# Designing a nanobody against a CheW-like protein

Target, a CheW-like domain-containing protein from Haliea sp.: MPAALDALASLRERWRASATPVPVVAPVPTPWRGVRVRLAETWQLFPQSALDAVIPCPAVSRIPGTRPFVMGVASWQGGLIPVLSGECLFGLADAPGPARGYALVVRRRGFHFALTTAELRGPLTLAEEAFTESIPPTAPRAEWCSGSVEFGGQVLAVVDIDRLLSDPRLSDTVLPRPCSEESLS

Starting nanobody binder: QVQLVESGGSLVQPGGSLRLSCAASGRERVIMLMGWFRQAPGKEREFVAAIELIEGNTNYADSAKGRFTLSRDNTKNTVYLQMNSLKPDDTAVYYCAANTGLDLSYSEESFQYWGQGTQVTVSS

Backbone model:
Amino acid sequence: MPAALDALASLRERWRASATPVPVVAPVPTPWRGVRVRLAETWQLFPQSALDAVIPCPAVSRIPGTRPFVMGVASWQGGLIPVLSGECLFGLADAPGPARGYALVVRRRGFHFALTTAELRGPLTLAEEAFTESIPPTAPRAEWCSGSVEFGGQVLAVVDIDRLLSDPRLSDTVLPRPCSEESLS
Amino acid sequence: QVQLVESGGSLVQPGGSLRLSCAASGRERVIMLMGWFRQAPGKEREFVAAIELIEGNTNYADSAKGRFTLSRDNTKNTVYLQMNSLKPDDTAVYYCAANTGLDLSYSEESFQYWGQGTQVTVSS
Repeated sequence: MPAALDALASLRERWRASATPVPVVAPVPTPWRGVRVRLAETWQLFPQSALDAVIPCPAVSRIPGTRPFVMGVASWQGGLIPVLSGECLFGLADAPGPARGYALVVRRRGFHFALTTAELRGPLTLAEEAFTESIPPTAPRAEWCSGSVEFGGQVLAVVDIDRLLSDPRLSDTVLPRPCSEESLS
Repeated sequence: QVQLVESGGSLVQPGGSLRLSCAASGRERVIMLMGWFRQAPGKEREFVAAIELIEGNTNYADSAKGRFTLSRDNTKNTVYLQMNSLKPDDTAVYYCAANTGLDLSYSEESFQYWGQGTQVTVSS
């Protein structure tokens, strides 16, 4: 348990340190490369550059008292990393579904965690003209998106991982709620 | 760490068929692309076919197109190369290769893991 709490505390500290706004620069990669990710029933595009690995969804050790988007921790490359529910984190579910399929490992700006997915398709290479800055009104966590891409008759929101990593709202929700905060009753 | 083990190489008559298999093990990372290369005596190793393991898209060299079929078995972490209408020119050591990266390429240099090879001989 102490090592698991240390992994979550490290994630919390990275989010706190990232609260300083990152300049909004929307570089258009040439060519664009990314993976298609389904979170709950919604497809989105994650840039390849934001991802360190695709792994089979790992066995997760639950940490009592954490929010639903914090599924727990898993073993990865000789250590522990936090595992976050993609559908919960993006506001598409109140509780994580079964841990199966694939997870995306994010290693960036000192962050190191896995994000679960309902389904993964990829990779996708697209020409620059496929991109637009408009974001569909139905996109989950639109504040974390940098634009959209039309693919296969669908408009897919493009996730900007750096915006997610800079969101200060998440730091306070990563650790379990302490029970000792209750007044004597 | 990925390990690849080929099997199915054999001696066959021209016009015959063989099925090669490649089993992958030791996979902490998902294999994104898996393929086959071959090397005939005195020649450079050349691309034969590759399959993207998540979506199943395949790509074939011109020499293989129409005669060879690449398929996968997700439950066994195995890919198969079905080779039909074999010719003496198909005689080679066939190597399985895998890429666990997200920046896919069909070039030989993008495959990080290689099997030991399996001999296919088509004799007339």

The site consists mostly of strands. The binder's CDR1 loop lies along target residues Asp52 to Pro56 and against target Trp76. CDR2 meets the target's Arg36, Tyr102 and Leu120 to Gly122, while CDR3 reaches the target's Arg33, Gln48, Leu51 and Pro123.

Every structure and binding outcome here is computed, with nothing measured. Numbering runs sequentially along each chain, without an antibody scheme. Each trial mutates the incumbent, the best design so far, and residues belong to the binder unless marked as the target's.

## CDR2 and the neighbouring loops

Trial 1. Met32 rests on target Val54 and Pro123, Asp103 pairs with target Arg33, and Leu104 touches target Pro123. What follows from changing methionine 32 to tyrosine, aspartate 103 to glutamate and leucine 104 to tyrosine?

Prediction: The variant greatly underperforms the starting design in silico and has no reliable pose. Two aromatic rings may crowd target Pro123.

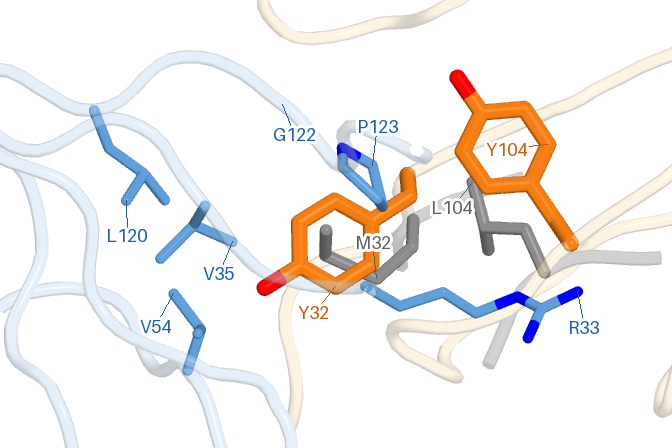
Methionine 32 to tyrosine and leucine 104 to tyrosine near target Val54 and Pro123, with old side chains gray, new ones orange and target residues blue. Throughout, dashed lines are the polar contacts of just the one model drawn; the discussion ignores those that don't recur across predictions.

Trial 2. Ile54 contacts target Tyr102 and Leu120. Glu55 forms a salt bridge with target Arg36, leans on target Arg121 and hydrogen-bonds to the target's Gly122 backbone. Ser110 has no steady contact. What about isoleucine 54 to leucine, glutamate 55 to aspartate and serine 110 to alanine?

Prediction: This design outperforms the start in silico and becomes the incumbent. Leu54 touches target Tyr102 and Arg121, Asp55 keeps glutamate's interactions, and Ala110 stays off the interface. The shorter acid may hold the same partners with less flexibility, though no mutation is isolated.

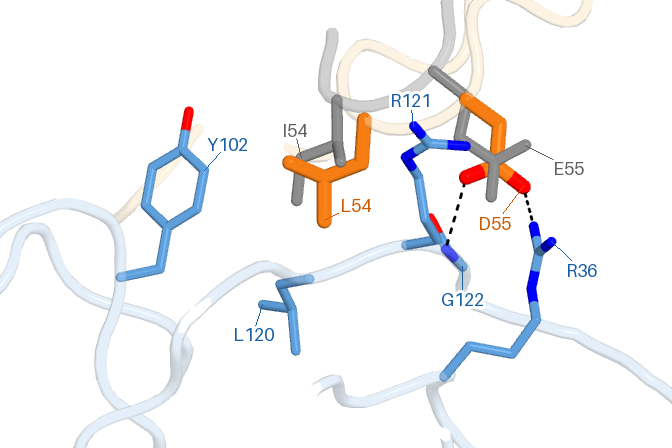
Glutamate 55 to aspartate and isoleucine 54 to leucine beside target Arg36, Tyr102 and Arg121.

Trial 3. Leu54 sits against target Tyr102 and Arg121, Asp55 pairs with target Arg36, and Leu102 contacts target Gln48 and Leu51. How do leucine 54 to alanine, aspartate 55 to methionine and leucine 102 to arginine fare?

Prediction: They underperform badly in silico, leaving the pose uncertain. Losing both an acid and nonpolar packing is a plausible cause.

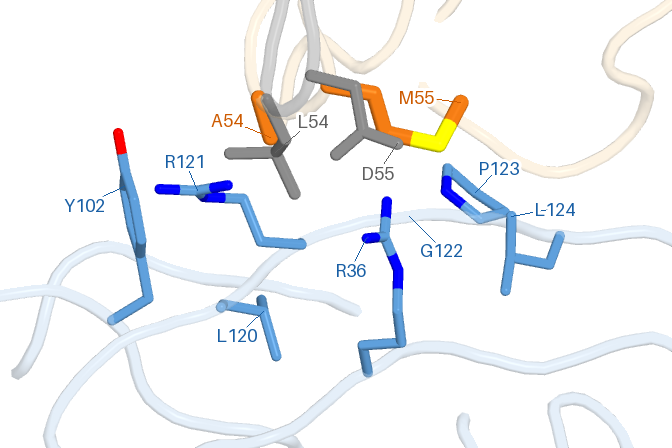
Aspartate 55 to methionine and leucine 54 to alanine, overlaid on the earlier pose near target Arg36 and Tyr102.

## CDR3 and the contacts around it

Trial 4. Leu102 touches target Gln48 and Leu51, Asp103 now only grazes target Arg33 and Gln48, and Leu104 meets target Pro123. What comes of leucine 102 to glycine, aspartate 103 to glutamate and leucine 104 to phenylalanine?

Prediction: In silico, the variant underperforms by a wide margin. Gly102 makes a backbone hydrogen bond with target Leu51, and Glu103 touches target Ser49. Phe104 contacts target Arg33 and Pro123, its backbone bonding to that arginine. These gains apparently cannot offset losing the Leu102 side chain and the contact between Leu54 and target Tyr102.

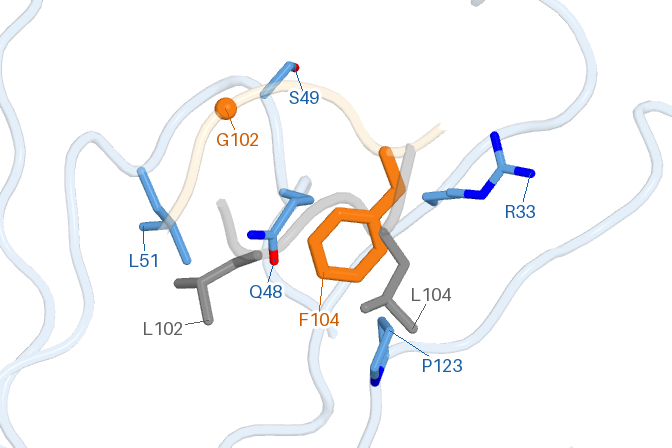
Leucine 102 to glycine and leucine 104 to phenylalanine near target Arg33, Leu51 and Pro123, with the old binder overlaid on the new pose.

Trial 5. Arg29 bonds to the side chain and backbone of target Asp52 and touches target Ala53 and Trp76. Asp55 pairs with target Arg36, and Leu102 meets target Leu51. What happens with arginine 29 to glutamine, aspartate 55 to glutamate and leucine 102 to glutamate?

Prediction: The incumbent far outperforms this variant in silico, and no dependable pose emerges. Glutamate 55 is tolerated in the starting design, so suspicion falls on the lost arginine or the charge at 102.

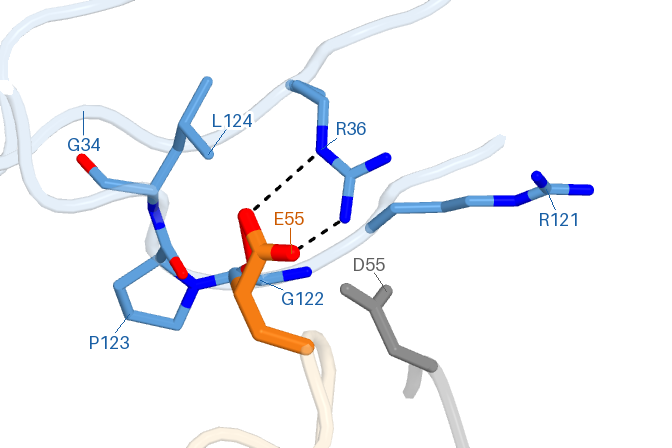
Aspartate 55 to glutamate beside target Arg36, Arg121 and Gly122.

Trial 6. Leu54, Asp55 and Leu104 contact target Tyr102, Arg36 and Pro123 respectively. What is the effect of leucine 54 to arginine, aspartate 55 to glutamine and leucine 104 to valine?

Prediction: The design underperforms severely in silico and cannot be placed confidently. Adding positive charge while removing an acid probably suits target Arg36 and Arg121 poorly.

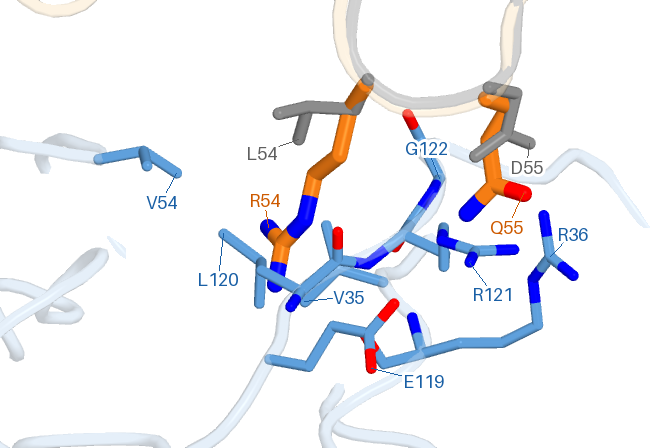
Leucine 54 to arginine and aspartate 55 to glutamine, overlaid on the earlier pose near target Arg36 and Arg121.

Trial 7. Val30 pairs backbones with target Val54 and nestles against target Ile55, Pro56 and Tyr102. Leu102 touches target Gln48 and Leu51, while Asp103 brushes target Arg33. What about valine 30 to proline, leucine 102 to isoleucine and aspartate 103 to tyrosine?

Prediction: This combination greatly underperforms in silico, with no trustworthy pose. Proline lacks an amide hydrogen and restricts the backbone, which could disrupt the pairing.

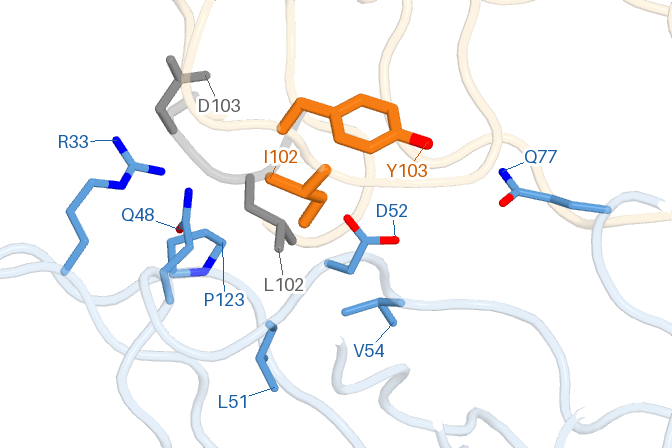
Leucine 102 to isoleucine and aspartate 103 to tyrosine near target Arg33, Gln48 and Leu51.

Trial 8. Glu52 in CDR2 has no steady partner, Asp55 pairs with target Arg36, and Leu102 rests on target Gln48 and Leu51. How do glutamate 52 to serine, aspartate 55 to glycine and leucine 102 to tyrosine compare?

Prediction: They underperform heavily in silico, and the pose is unresolved. Glycine cannot form the salt bridge, and tyrosine may be too bulky at 102.

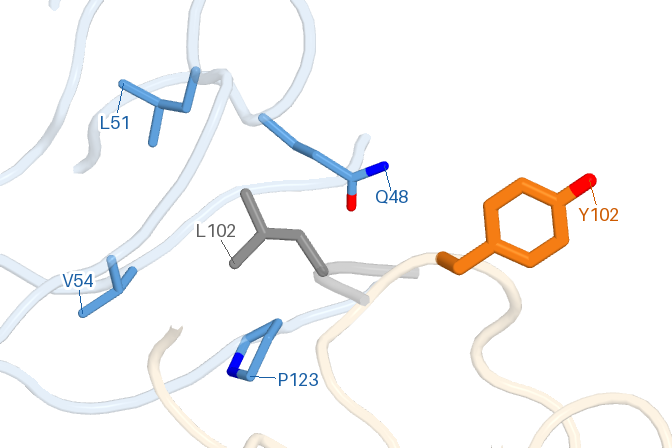
Leucine 102 to tyrosine, overlaid on the earlier pose near target Gln48 and Leu51.

## CDR1, CDR2 and the target strands

Trial 9. Arg29 engages target Asp52 and Trp76, Val30 pairs with target Val54, and Met32 touches target Val54 and Pro123. What results from arginine 29 to histidine, valine 30 to threonine and methionine 32 to histidine?

Prediction: In silico the variant underperforms sharply, without a reliable pose. Polar groups at 30 and 32 likely match this nonpolar patch poorly, and the mostly neutral histidine is a weak substitute for arginine.

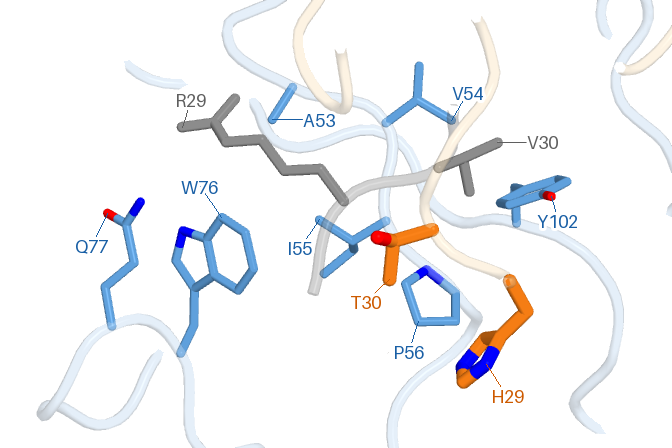
Valine 30 to threonine and arginine 29 to histidine near target Val54, Pro56 and Trp76.

Trial 10. Glu52 lacks a lasting contact, Asp55 links target Arg36 and Gly122, and Leu104 lies on target Pro123. What about glutamate 52 to tyrosine, aspartate 55 to threonine and leucine 104 to phenylalanine?

Prediction: The design greatly underperforms in silico, and its placement is uncertain. Threonine can hydrogen-bond but has no charge to offer target Arg36, and the added rings may also interfere.

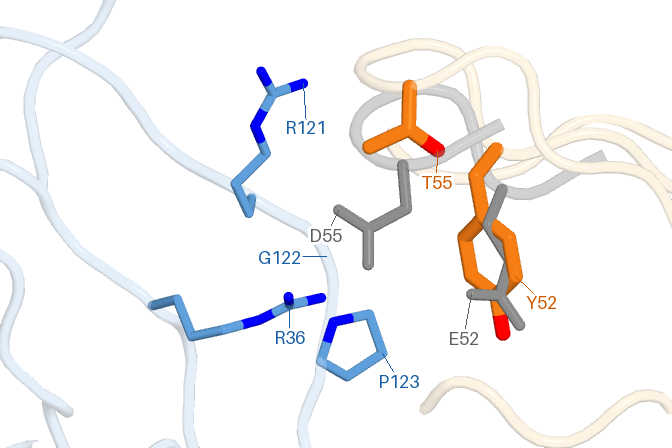
Aspartate 55 to threonine and glutamate 52 to tyrosine near target Arg36 and Pro123.

Trial 11. Asp55, Leu102 and Leu104 meet target Arg36, Leu51 and Pro123 respectively. What follows from aspartate 55 to tyrosine, leucine 102 to glutamine and leucine 104 to methionine?

Prediction: The incumbent outperforms this variant by far in silico. No convincing pose appears, perhaps because the salt bridge goes while position 102 turns polar.

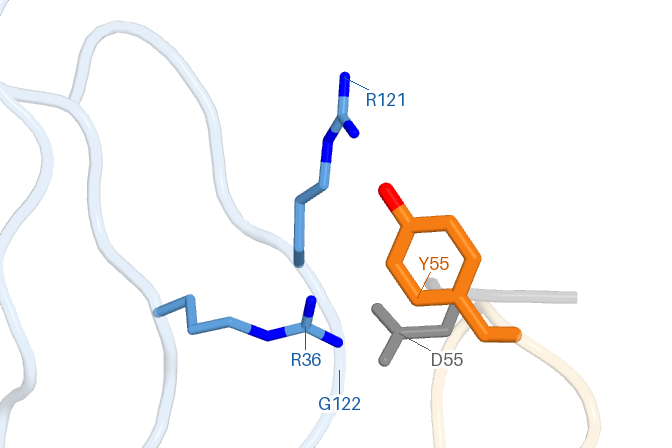
Aspartate 55 to tyrosine beside target Arg36, Arg121 and Gly122.

Trial 12. Val30 fits against target Val54 to Pro56, Leu102 contacts target Leu51, and Asp103 skims target Arg33. How do valine 30 to leucine, leucine 102 to serine and aspartate 103 to methionine fare?

Prediction: They underperform badly in silico and yield no dependable pose. Leucine may overfill valine's space, while serine offers little packing surface.

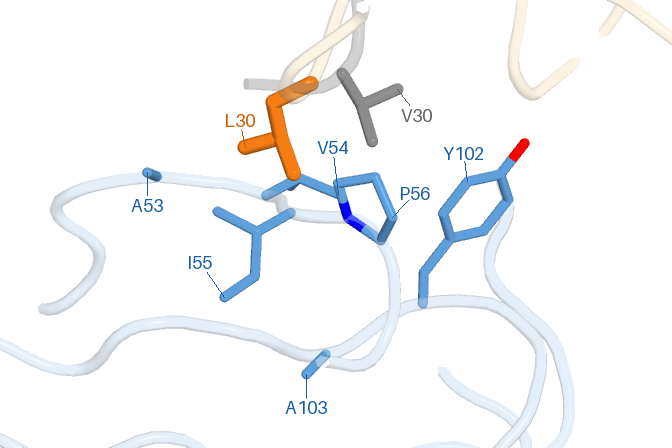
Valine 30 to leucine, overlaid on the earlier pose near target Val54, Pro56 and Tyr102.

## The rim and centre of the site

Trial 13. Glu28 rests on target Trp76, Arg29 engages target Asp52, Ala53 and Trp76, and Leu102 touches target Gln48 and Leu51. What comes of glutamate 28 to aspartate, arginine 29 to lysine and leucine 102 to valine?

Prediction: Although conservative, these mutations underperform by a large margin in silico. Asp28 only brushes target Ile55, Pro56 and Trp76, and Lys29 retains just target Ala53. Val102 keeps leucine's partners and adds a backbone hydrogen bond to target Gln48. Thinner CDR1 contact seems the likelier cause.

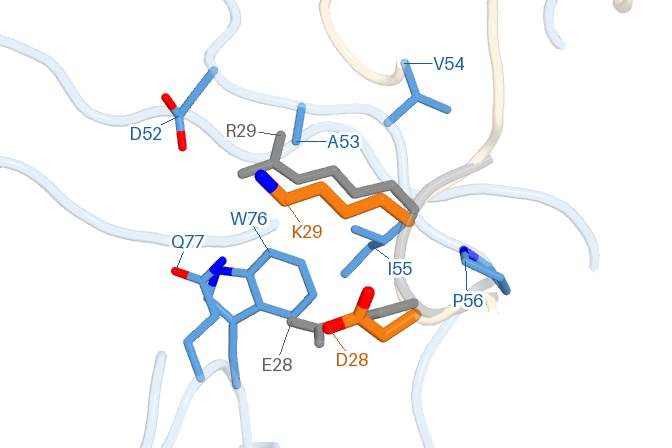
Arginine 29 to lysine and glutamate 28 to aspartate near target Asp52, Ala53 and Trp76.

Trial 14. Leu53 in CDR2 and Asn99 and Glu109 in CDR3 make no steady target contact. What happens with leucine 53 to methionine, asparagine 99 to isoleucine and glutamate 109 to serine?

Prediction: The variant outperforms the incumbent in silico and replaces it. None of the new residues holds the target steadily, and Arg29 loses its salt bridge to target Asp52 and its contact with target Ala53. These contacts do not explain the gain, though altered loop shape might.

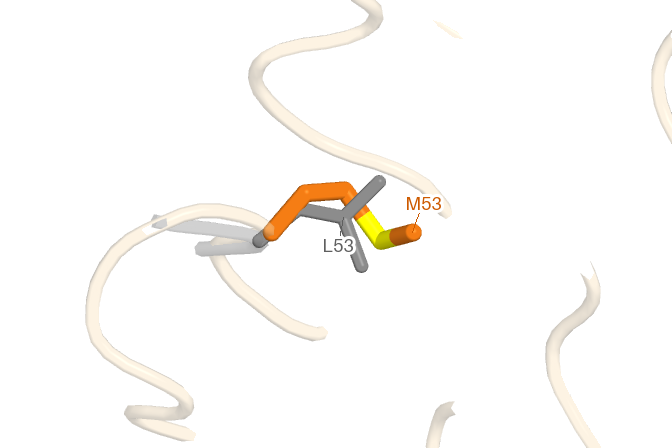
Leucine 53 to methionine, with no target residue near enough to draw.

Trial 15. Val30 pairs with target Val54. Leu54 now touches target Tyr102, Leu120 and Arg121, and Leu102 reaches target Gln48, Leu51 and Val54. What about valine 30 to isoleucine, leucine 54 to alanine and leucine 102 to methionine?

Prediction: This design underperforms severely in silico, with no reliable pose. All three residues remain nonpolar, suggesting that size and shape matter too.

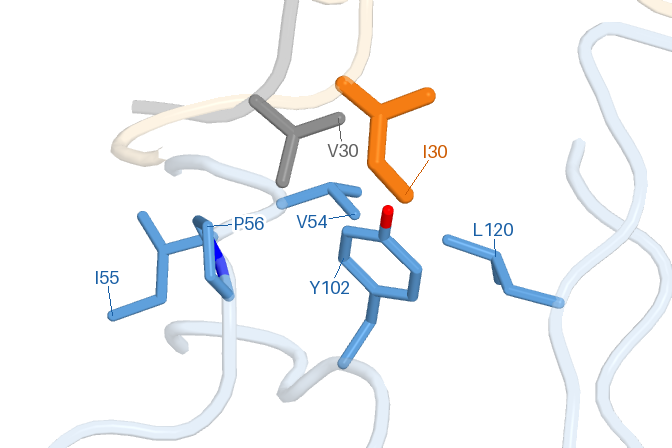
Valine 30 to isoleucine near target Val54, Pro56 and Tyr102.

Trial 16. Glu28 touches target Trp76, Asp55 pairs with target Arg36, and Leu104 meets target Pro123. What results from glutamate 28 to phenylalanine, aspartate 55 to tyrosine and leucine 104 to valine?

Prediction: In silico it greatly underperforms and cannot be placed with confidence. Loss of the acid at 55 is again a plausible contributor.

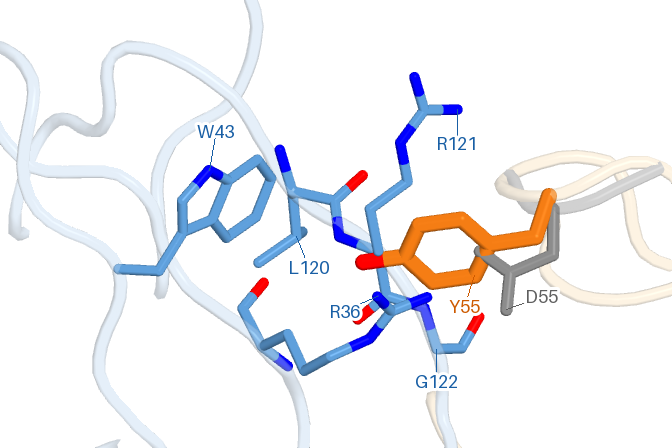
Aspartate 55 to tyrosine, overlaid on the earlier pose near target Arg36 and Arg121.

## The whole interface

The best design carries the mutations of trials 2 and 14: Met53, Leu54, Asp55, Ile99, Ser109 and Ala110. It far outperforms the start in silico, and its predicted interface is moderately confident.

Final sequence: QVQLVESGGSLVQPGGSLRLSCAASGRERVIMLMGWFRQAPGKEREFVAAIEMLDGNTNYADSAKGRFTLSRDNTKNTVYLQMNSLKPDDTAVYYCAAITGLDLSYSESAFQYWGQGTQVTVSS

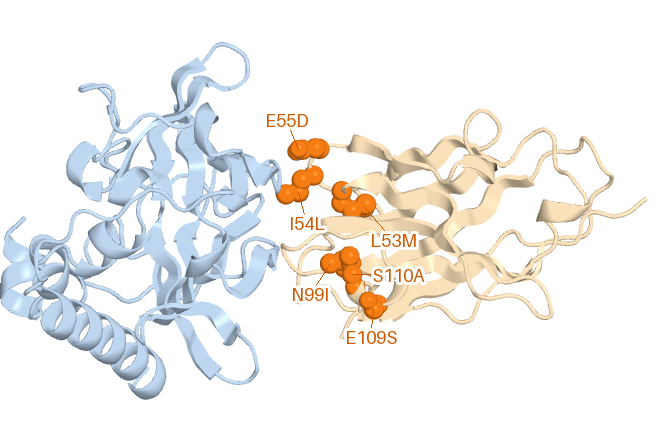
The final complex, with the target pale blue, the binder pale orange and side chains that differ from the start as orange spheres.

The predictions favor a compact Val30 pairing backbones with target Val54, flanked by Met32 on that same residue and by Glu28 and Arg29 on target Trp76. In CDR2, they favor an aliphatic residue at 54 against target Tyr102 and an acid at 55 facing target Arg36. In CDR3, they favor Leu102 on target Gln48, Leu51 and Val54, and Leu104 on target Pro123. Between these, Asp103 ends with a salt bridge to target Arg33 and a hydrogen bond to target Gln48.

Designs fare poorly in silico when they neutralize position 55, replace Arg29, Val30 or either of those CDR3 leucines, or add positive charge near the target's arginines. Because every trial combines mutations, each of these preferences remains an inference.